Antibody substitutions against a regulatory protein from Actinomycetota

The target is a regulatory protein from Actinomycetota: MRLPIETSNLTFIVVAPPQPVLDFDSKQPRVDANGQPIFTFGVVALGSEGADIINVKVSTEPKGLVLGGQVKVAGLVATTWAMGDRNGVSFRAERVEVLSGPATKAPVAA

The starting antibody Fv, numbered sequentially along each chain: VH: QITLKESGPTLVKPTQTLTLTCTVSGFSLTGHIVNWIRQPPGKALEWLGVIWAGGSTDYNAAFMSRLTITKDNSKNQVVLTMNNMDPVDTATYYCARGIYLDYIFSFQYWGQGTLVTVSS VL: DIQMTQSPSSLSASVGDRVTITCKASQDIEGNLAWYQQKPGKAPKLLIYDAEYRNTGVPDRFSGSGYGTDFTFTISSLQPEDIATYFCQQGYELPFTFGQGTKLEIK

Here is the predicted structure of the unmutated complex.
């Protein structure tokens, strides 16, 4: 079941940087209908009732997603599924936009 | 290389028990799901059942009274047993492995298929 | 059980033509639809999964679309090697079910 998620009252903080979604057998990137690679990233979703950690899939590599950065997740949809004794929830977004990063770190000499 | 291969071809008589062995290569049965699917001559495919990675099973209700799927992970074998065969059970039988992704239940890898003929 | 109904049952087209096949589910299956190609005496070959995604190695002339109950499979420019039977499959709930197929021929 696809459940569109209202995000206007949610704050999203990056907790896992983007990684490509790979085909388990061939190790090649999974692609969307337009041939663009699919990426997954982790966020904490902060709302009035508490926090949830979710992994979100998006087409094309999102840029600027760093640990502790705040993002806007547009078009977020949860898909619930159950098959036999297995079940889960998958999350997909149309896009992700960086709102802020963590505080700027001082330069580190090599 | 991922392969699946069904035993046979097999001729059985009505009321006899069919036993088919699917031998797999290139992947582990502890991490993957195997389905049995058949195709009667000139007809649509029929899904028979699945053995999940953990060894539990689900069967098509139309066959569940006479159908058993088991596996031996160390031998890379999945075994279909179907009791009380009838001439309408004549078909090509396939074992198939799904695509490994969350909610995607599509059959990416198929055996070549084996003809089972039920005739007196 | 979810019934999958394909249209047309058979189709003749010329090399280079755009070919369209439809599949209708008897209930909402969301995007849980696959398209297969089957040549005589051969196992089915997965072309499209989750309604719109091409499987590895499938030429880009093959595409799929749809959501809910109505799904479309398209060959943008028919090639001689595309002569086969095409069928859909729902992966939404057990038992998994298949369309009756569309036989595609070249004229």
């Amino acid at each position: 079941m696809r459940l569109p998620i209202e995000t206007s009252n949610l704050t999203f903080i990056v907790v896992a940087p983007p990684q490509p979604v790979l085909d388990f057998d061939s190790k090649q990137p999974r692609v969307d209908a337009n041939g663009q690679p699919i990426f997954t990233f982790g966020v904490v979703a902060l709302g009035s009732e508490g926090a949830d950690i979710i992994n979100v899939k998006v087409s094309t590599e999102p840029k600027g997603l760093v640990l502790g950065g705040q993002v806007k997740v547009a078009g977020l949809v949860a898909t619930t599924w159950a098959m036999g004794d297995r079940n889960g929830v998958s999350f997909r977004a149309e896009r992700v936009e960086v709102l802020s990063g963590p505080a700027t770190k001082a330069p580190v000499a090599a | 290389q991922i392969t699946l291969k069904e035993s046979g071809p097999t001729l059985v008589k009505p009321t006899q028990t069919l036993t088919l062995t699917c031998t797999v290569s290139g992947f582990s049965l502890t991490g993957h799901i195997v389905n049995w699917i058949r195709q009667p001559p000139g007809k649509a495919l029929e899904w028979l059942g699945v053995i999940w990675a953990g060894g539990s099973t689900d069967y098509n209700a139309a066959f569940m009274s006479r159908l058993t799927i088991t596996k031996d992970n160390s031998k890379n074998q999945v075994v279909l047993t179907m009791n009380n065969m009838d001439p309408v059970d004549t078909a090509t039988y396939y074992c198939a492995r799904g695509i490994y992704l969350d909610y995607i239940f599509s059959f990416q890898y198929w055996g070549q298929g084996t003809l089972v003929t039920v005739s007196s | 059980d979810i019934q999958m109904t394909q249209s047309p049952s058979s189709l003749s087209a010329s090399v280079g033509d755009r070919v369209t096949i439809t599949c209708k589910a008897s209930q909402d299956i969301e995007g849980n639809l696959a398209w297969y190609q089957q040549k005589p005496g051969k196992a089915p070959k997965l072309l499209i999964y989750d309604a719109e995604y091409r499987n590895t190695g499938v030429p880009d002339r093959f595409s799929g679309s749809g959501y809910g109950t109505d799904f479309t499979f398209t060959i943008s420019s028919l090639q001689p090697e595309d002569i086969a039977t095409y069928f859909c499959q729902q992966g939404y709930e057990l038992p998994f079910t298949f369309g009756q197929g569309t036989k595609l021929e070249i004229k």

All structures and binding outcomes here are computed predictions, not measurements.

Problem 1. Is light N32R an upgrade over the starting design for predicted binding?

Solution. Yes, it is an upgrade. Light N32, in CDR-L1, has no stable partner, whereas arginine hydrogen-bonds to the backbone of target T80, probably thanks to its longer reach. This variant becomes the working design.

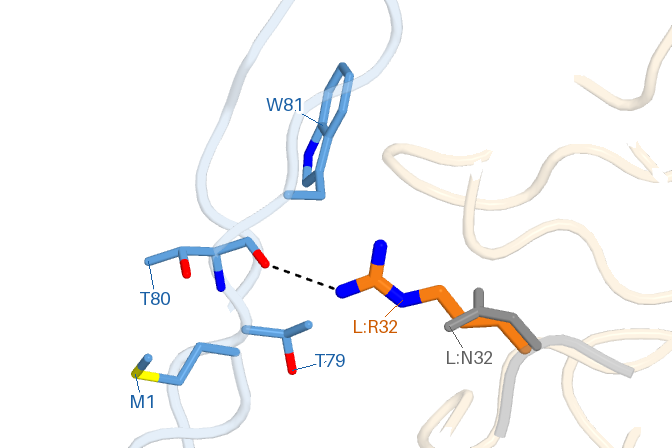
Light N32R near target M1, T79, T80 and W81, with the old side chain gray, the new one orange and target residues blue. Only one of the repeated predictions is pictured each time, with dashes for its possible hydrogen bonds; some don't hold up in repeat predictions, and the text doesn't count them.

Problem 2. True or false: a variant with heavy Y103P, light E30D and light Y53S is predicted to bind about as well as the working design.

Solution. False; it is predicted to bind worse and is dropped. Beforehand, heavy Y103 (CDR-H3) rests against target T79, W81 and S90, light E30 (CDR-L1) hydrogen-bonds to the target M1 backbone, and light Y53 (CDR-L2) meets target D32 and I38. Shorter side chains may forfeit these contacts, but the variant cannot be placed reliably, and no single substitution can be blamed.

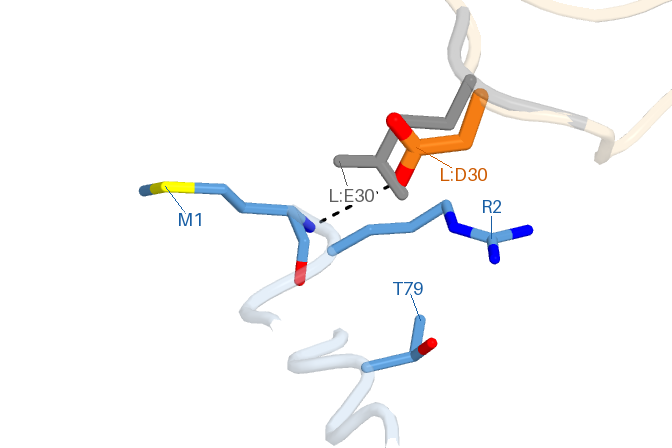
Light E30D near target M1, R2 and T79.

Problem 3. Does heavy I99P tighten or loosen the modelled complex?

Solution. It loosens the modelled complex greatly. Heavy I99, in CDR-H3, lies against target R30, while the proline variant's placement is uncertain. Proline restricts the backbone and may distort the loop. Isoleucine stays.

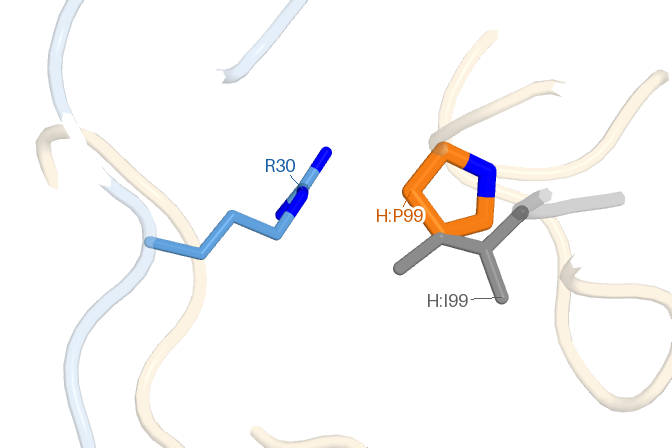
Heavy I99P beside target R30.

Problem 4. Up, down or flat: how does heavy I33D affect predicted binding?

Solution. Up, by a large margin. Heavy I33, in CDR-H1, makes no lasting contact, but aspartate forms a salt bridge with target R86, the likely source of the gain. Elsewhere, heavy S56 gains a hydrogen bond to target D85, and heavy D102 loses its salt bridge with target K57. The substitution is kept.

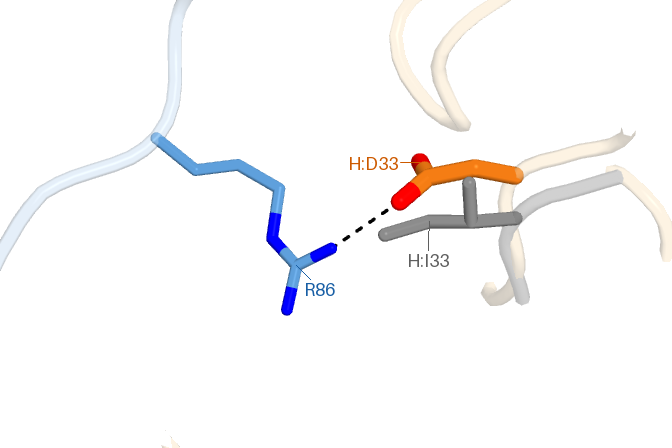
Heavy I33D beside target R86.

Problem 5. Is predicted binding diminished by heavy G31D, Y103P and Q108E together?

Solution. Yes, diminished. Heavy position 31, in CDR-H1, has no steady partner either way. Heavy P103 retains target W81 but loses T79 and S90. In CDR-H3, heavy Q108E trades a hydrogen bond to target D23 for possible repulsion from it and a salt bridge with target R30. Heavy L101 leaves target R30, and heavy D102 exchanges its hydrogen bond to target S90 for a bridge to R86. These effects cannot be separated, and nothing is kept.

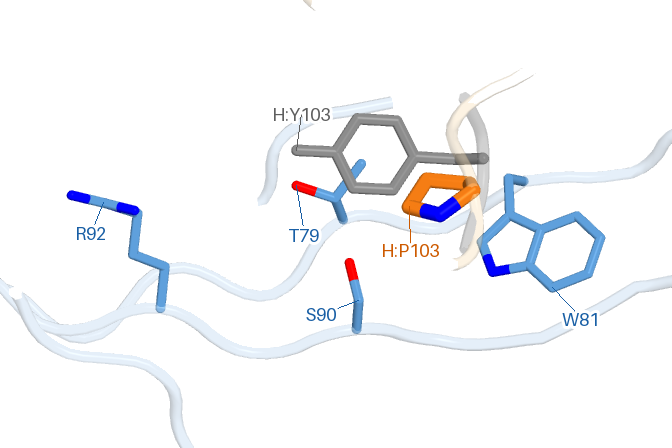
Heavy Y103P near target T79, W81, S90 and R92.

Problem 6. Is heavy Y100H a predicted upgrade over the working design?

Solution. No, it is a sideways move. Either ring at this CDR-H3 position sits against target F24, suggesting that the contact does not specifically need tyrosine. The working design is unchanged.

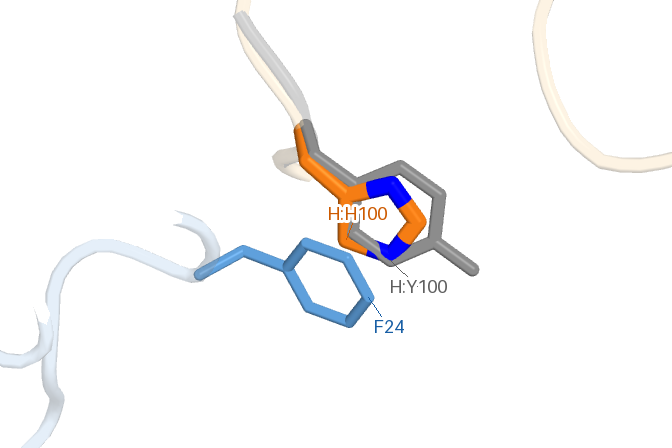
Heavy Y100H beside target F24.

Problem 7. True or false: combining heavy Y103M, light Y49A and light G91L leaves predicted binding about equal.

Solution. False; predicted binding is far worse. Heavy M103 keeps tyrosine's partners. Light Y49A, in the framework, removes a faint contact with target R30, while light position 91, in CDR-L3, only grazes target M83 before and after.

CDR-H3 contacts also shift: heavy I99, Y100 and D102 leave target R30, F24 and W81, respectively. New contacts from heavy G31 and Y100 to target R86, and heavy D102 to target K57, apparently fail to compensate. Leucine in place of glycine may crowd the loop, though this round cannot isolate that. The variant is dropped.

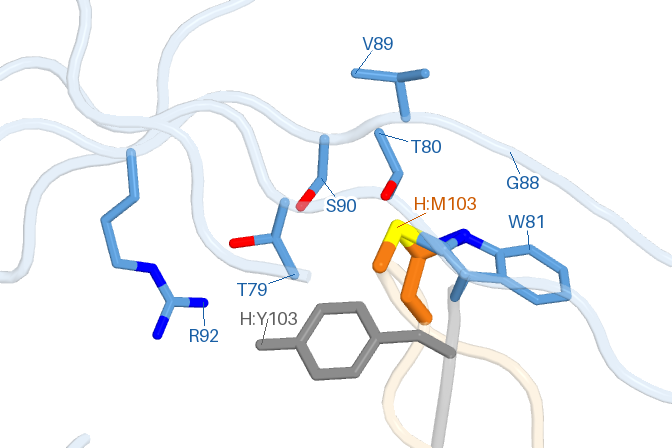
Heavy Y103M among target residues including T79, W81 and S90.

Problem 8. In the model, does heavy D33G tighten or loosen the complex?

Solution. The modelled complex loosens greatly. Glycine loses the salt bridge with target R86 and offers nothing in its place. Together with round 4, this argues that the charge pair matters. Aspartate stays.

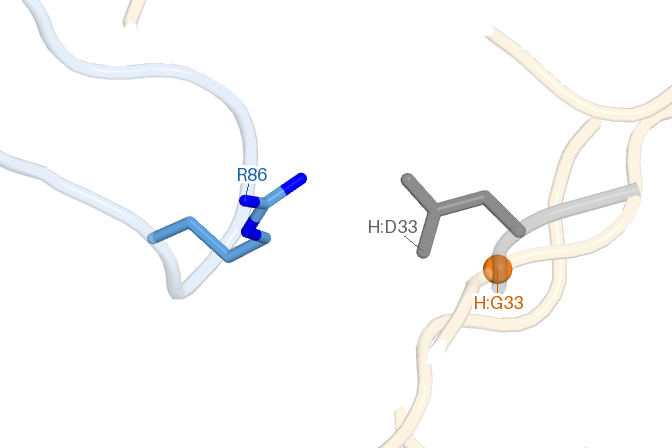
Heavy D33G beside target R86.

Problem 9. Up, down or flat: where do heavy D33Y, heavy F105I and light G91F together send predicted binding?

Solution. Sharply down. Heavy Y33 merely brushes target R86, losing the salt bridge. Heavy F105, in CDR-H3, nestles against target W81 and M83, whereas isoleucine only skims M83 and R86. Light F91 remains marginal at target M83. Light R54 gains a hydrogen bond to the target A33 backbone, and heavy Q108 loses its bond to target D23. Round 8 suggests that the lost bridge alone could be costly, though the other substitutions may contribute. None is kept.

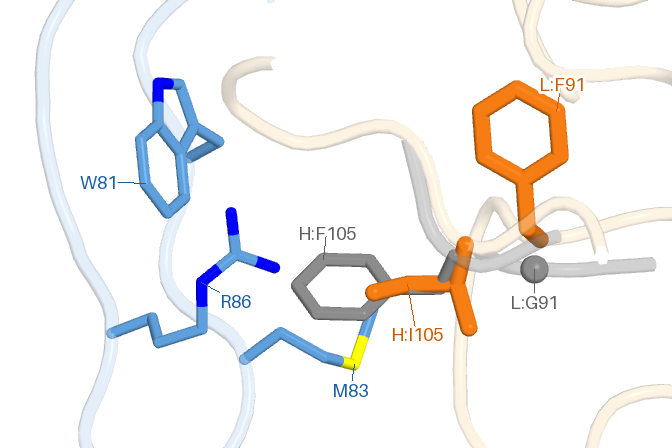
Heavy F105I and light G91F near target W81, M83 and R86.

Problem 10. Is predicted binding diminished in the heavy W52K variant?

Solution. Yes, diminished. Heavy W52, in CDR-H2, covers target M83, G84 and D85. Lysine forms a salt bridge with D85 but also lies against the positive target R86. Heavy D102 and light Y53 lose packing with target W81 and R92, respectively, while light E30 gains some with target M1. Repulsion and the lost ring surface plausibly outweigh the new bridge. Tryptophan stays.

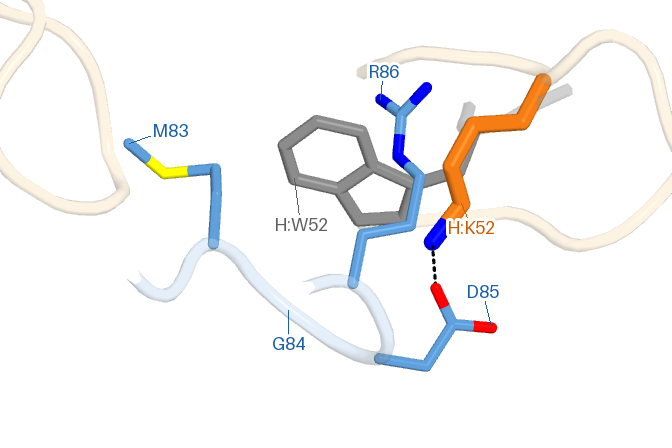
Heavy W52K near target M83, G84, D85 and R86.

Problem 11. Is heavy Y103K an upgrade for predicted binding?

Solution. No, it is a sideways move and is not adopted. Lysine still lies along target T79 and W81, though both this position and heavy D102 lose contact with target S90. Its long carbon chain may stand in for the ring.

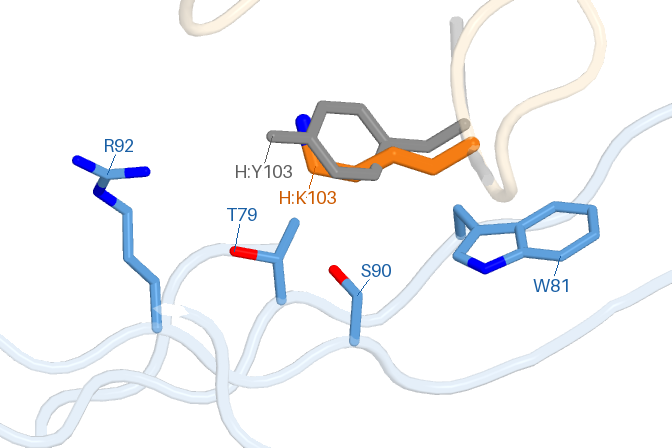
Heavy Y103K near target T79, W81, S90 and R92.

Problem 12. True or false: the heavy F105M variant and the working design are predicted to bind about equally.

Solution. False; the variant is predicted to bind worse. Methionine keeps target M83 but loses W81, and light E52 leaves target A33. Gains elsewhere (heavy D102 with target K57, light Y49 with target R30, light R54 with target A33) do not make up the difference. A broad ring seems better at spanning W81 and M83, and phenylalanine stays.

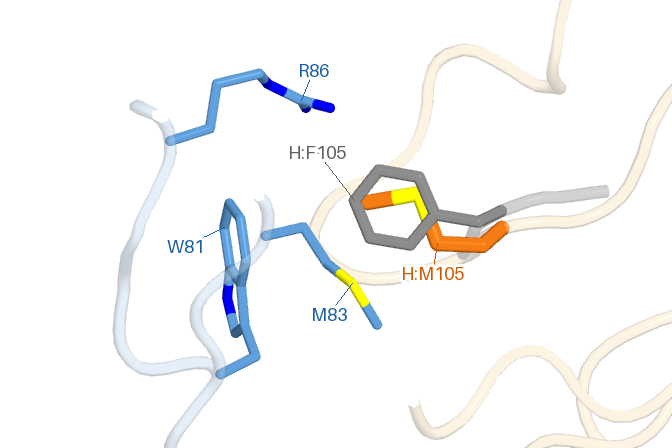
Heavy F105M near target W81, M83 and R86.

Problem 13. Do heavy Y100K, light G31S and light N55E together tighten or loosen the modelled complex?

Solution. They tighten the modelled complex, and all enter the working design. Heavy K100 still meets target F24, and light position 31, in CDR-L1, remains without a stable partner. Light N55E, in CDR-L2, turns a glancing contact with target R30 into a salt bridge, although it approaches the negative target D23. Light Y49 settles against target R30, while heavy Y109 loses a hydrogen bond to target D25. The bridge is a plausible cause, but is not tested alone.

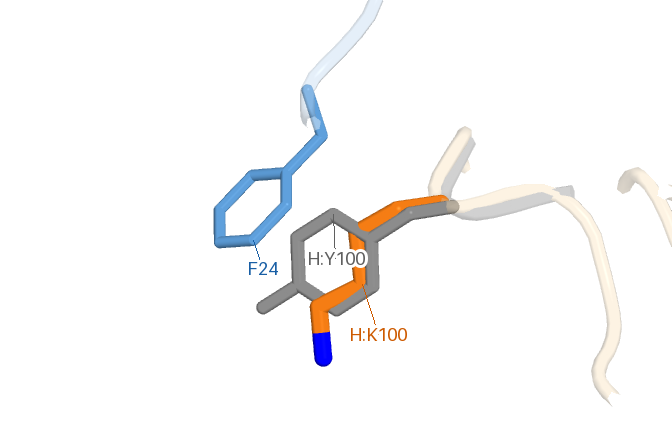
Heavy Y100K beside target F24.

Problem 14. Up, down or flat: how does light Y53D affect predicted binding?

Solution. Down. Light Y53 fits against target D32, I38 and R92 and hydrogen-bonds to R92. Aspartate only grazes target V31, D32 and A33. It is probably too small to fill the space, and D32 may repel it. Tyrosine stays.

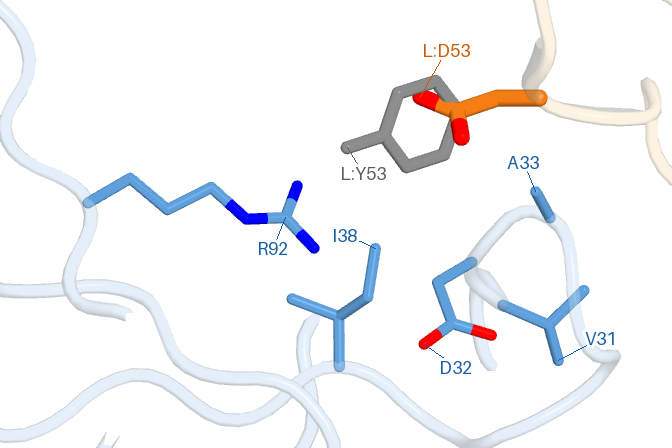
Light Y53D near target V31, D32, A33, I38 and R92.

Problem 15. Is predicted binding diminished by heavy W52L, D102F and Q108W together?

Solution. Yes, greatly diminished. In the working design, heavy W52 covers target M83 and G84, heavy D102 (CDR-H3) touches target W81 and hydrogen-bonds to S90, and heavy Q108 hydrogen-bonds to target D23. Bulky rings may disrupt those polar contacts, but the variant's structure is too uncertain to explain the result. It is dropped.

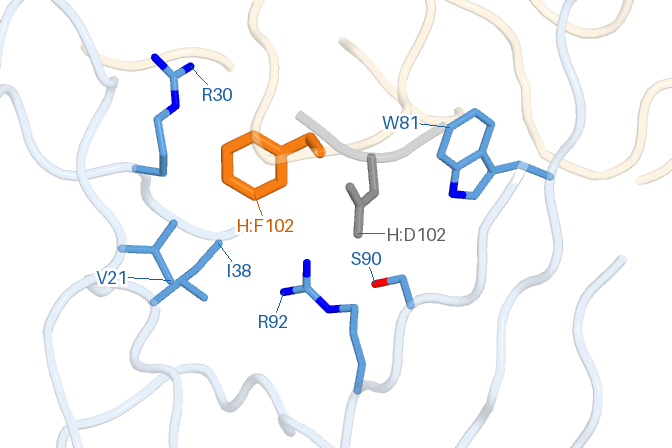
Heavy D102F among target residues including R30, W81, S90 and R92.

The best design overall carries heavy I33D and Y100K with light G31S, N32R and N55E, and is predicted to bind far better than the start: VH: QITLKESGPTLVKPTQTLTLTCTVSGFSLTGHDVNWIRQPPGKALEWLGVIWAGGSTDYNAAFMSRLTITKDNSKNQVVLTMNNMDPVDTATYYCARGIKLDYIFSFQYWGQGTLVTVSS VL: DIQMTQSPSSLSASVGDRVTITCKASQDIESRLAWYQQKPGKAPKLLIYDAEYRETGVPDRFSGSGYGTDFTFTISSLQPEDIATYFCQQGYELPFTFGQGTKLEIK

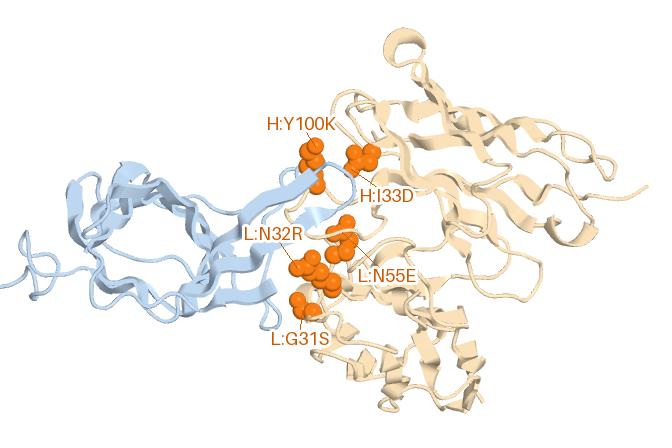
The final complex, with the target pale blue, the binder pale orange and side chains that differ from the start as orange spheres.

The predictions favor an aspartate at heavy 33 to pair with target R86, and a long hydrogen-bond donor, arginine, at light 32 to reach the target T80 backbone. Glutamate at light 55, facing target R30, may help too. They also favor aromatic rings at heavy 52 and 105, around target M83 and W81, and at light 53, against target I38 and R92. Heavy 100 and 103 are more tolerant, accepting some other side chains that preserve contact with target F24 and with T79 and W81, respectively.

The predictions disfavor proline at heavy 99, removing the acid at heavy 33, and replacing the rings at heavy 52 or light 53 with charges that face like charges on the target. Proline at heavy 103 and bulk at light 91 are also suspect, although both appear only alongside other substitutions.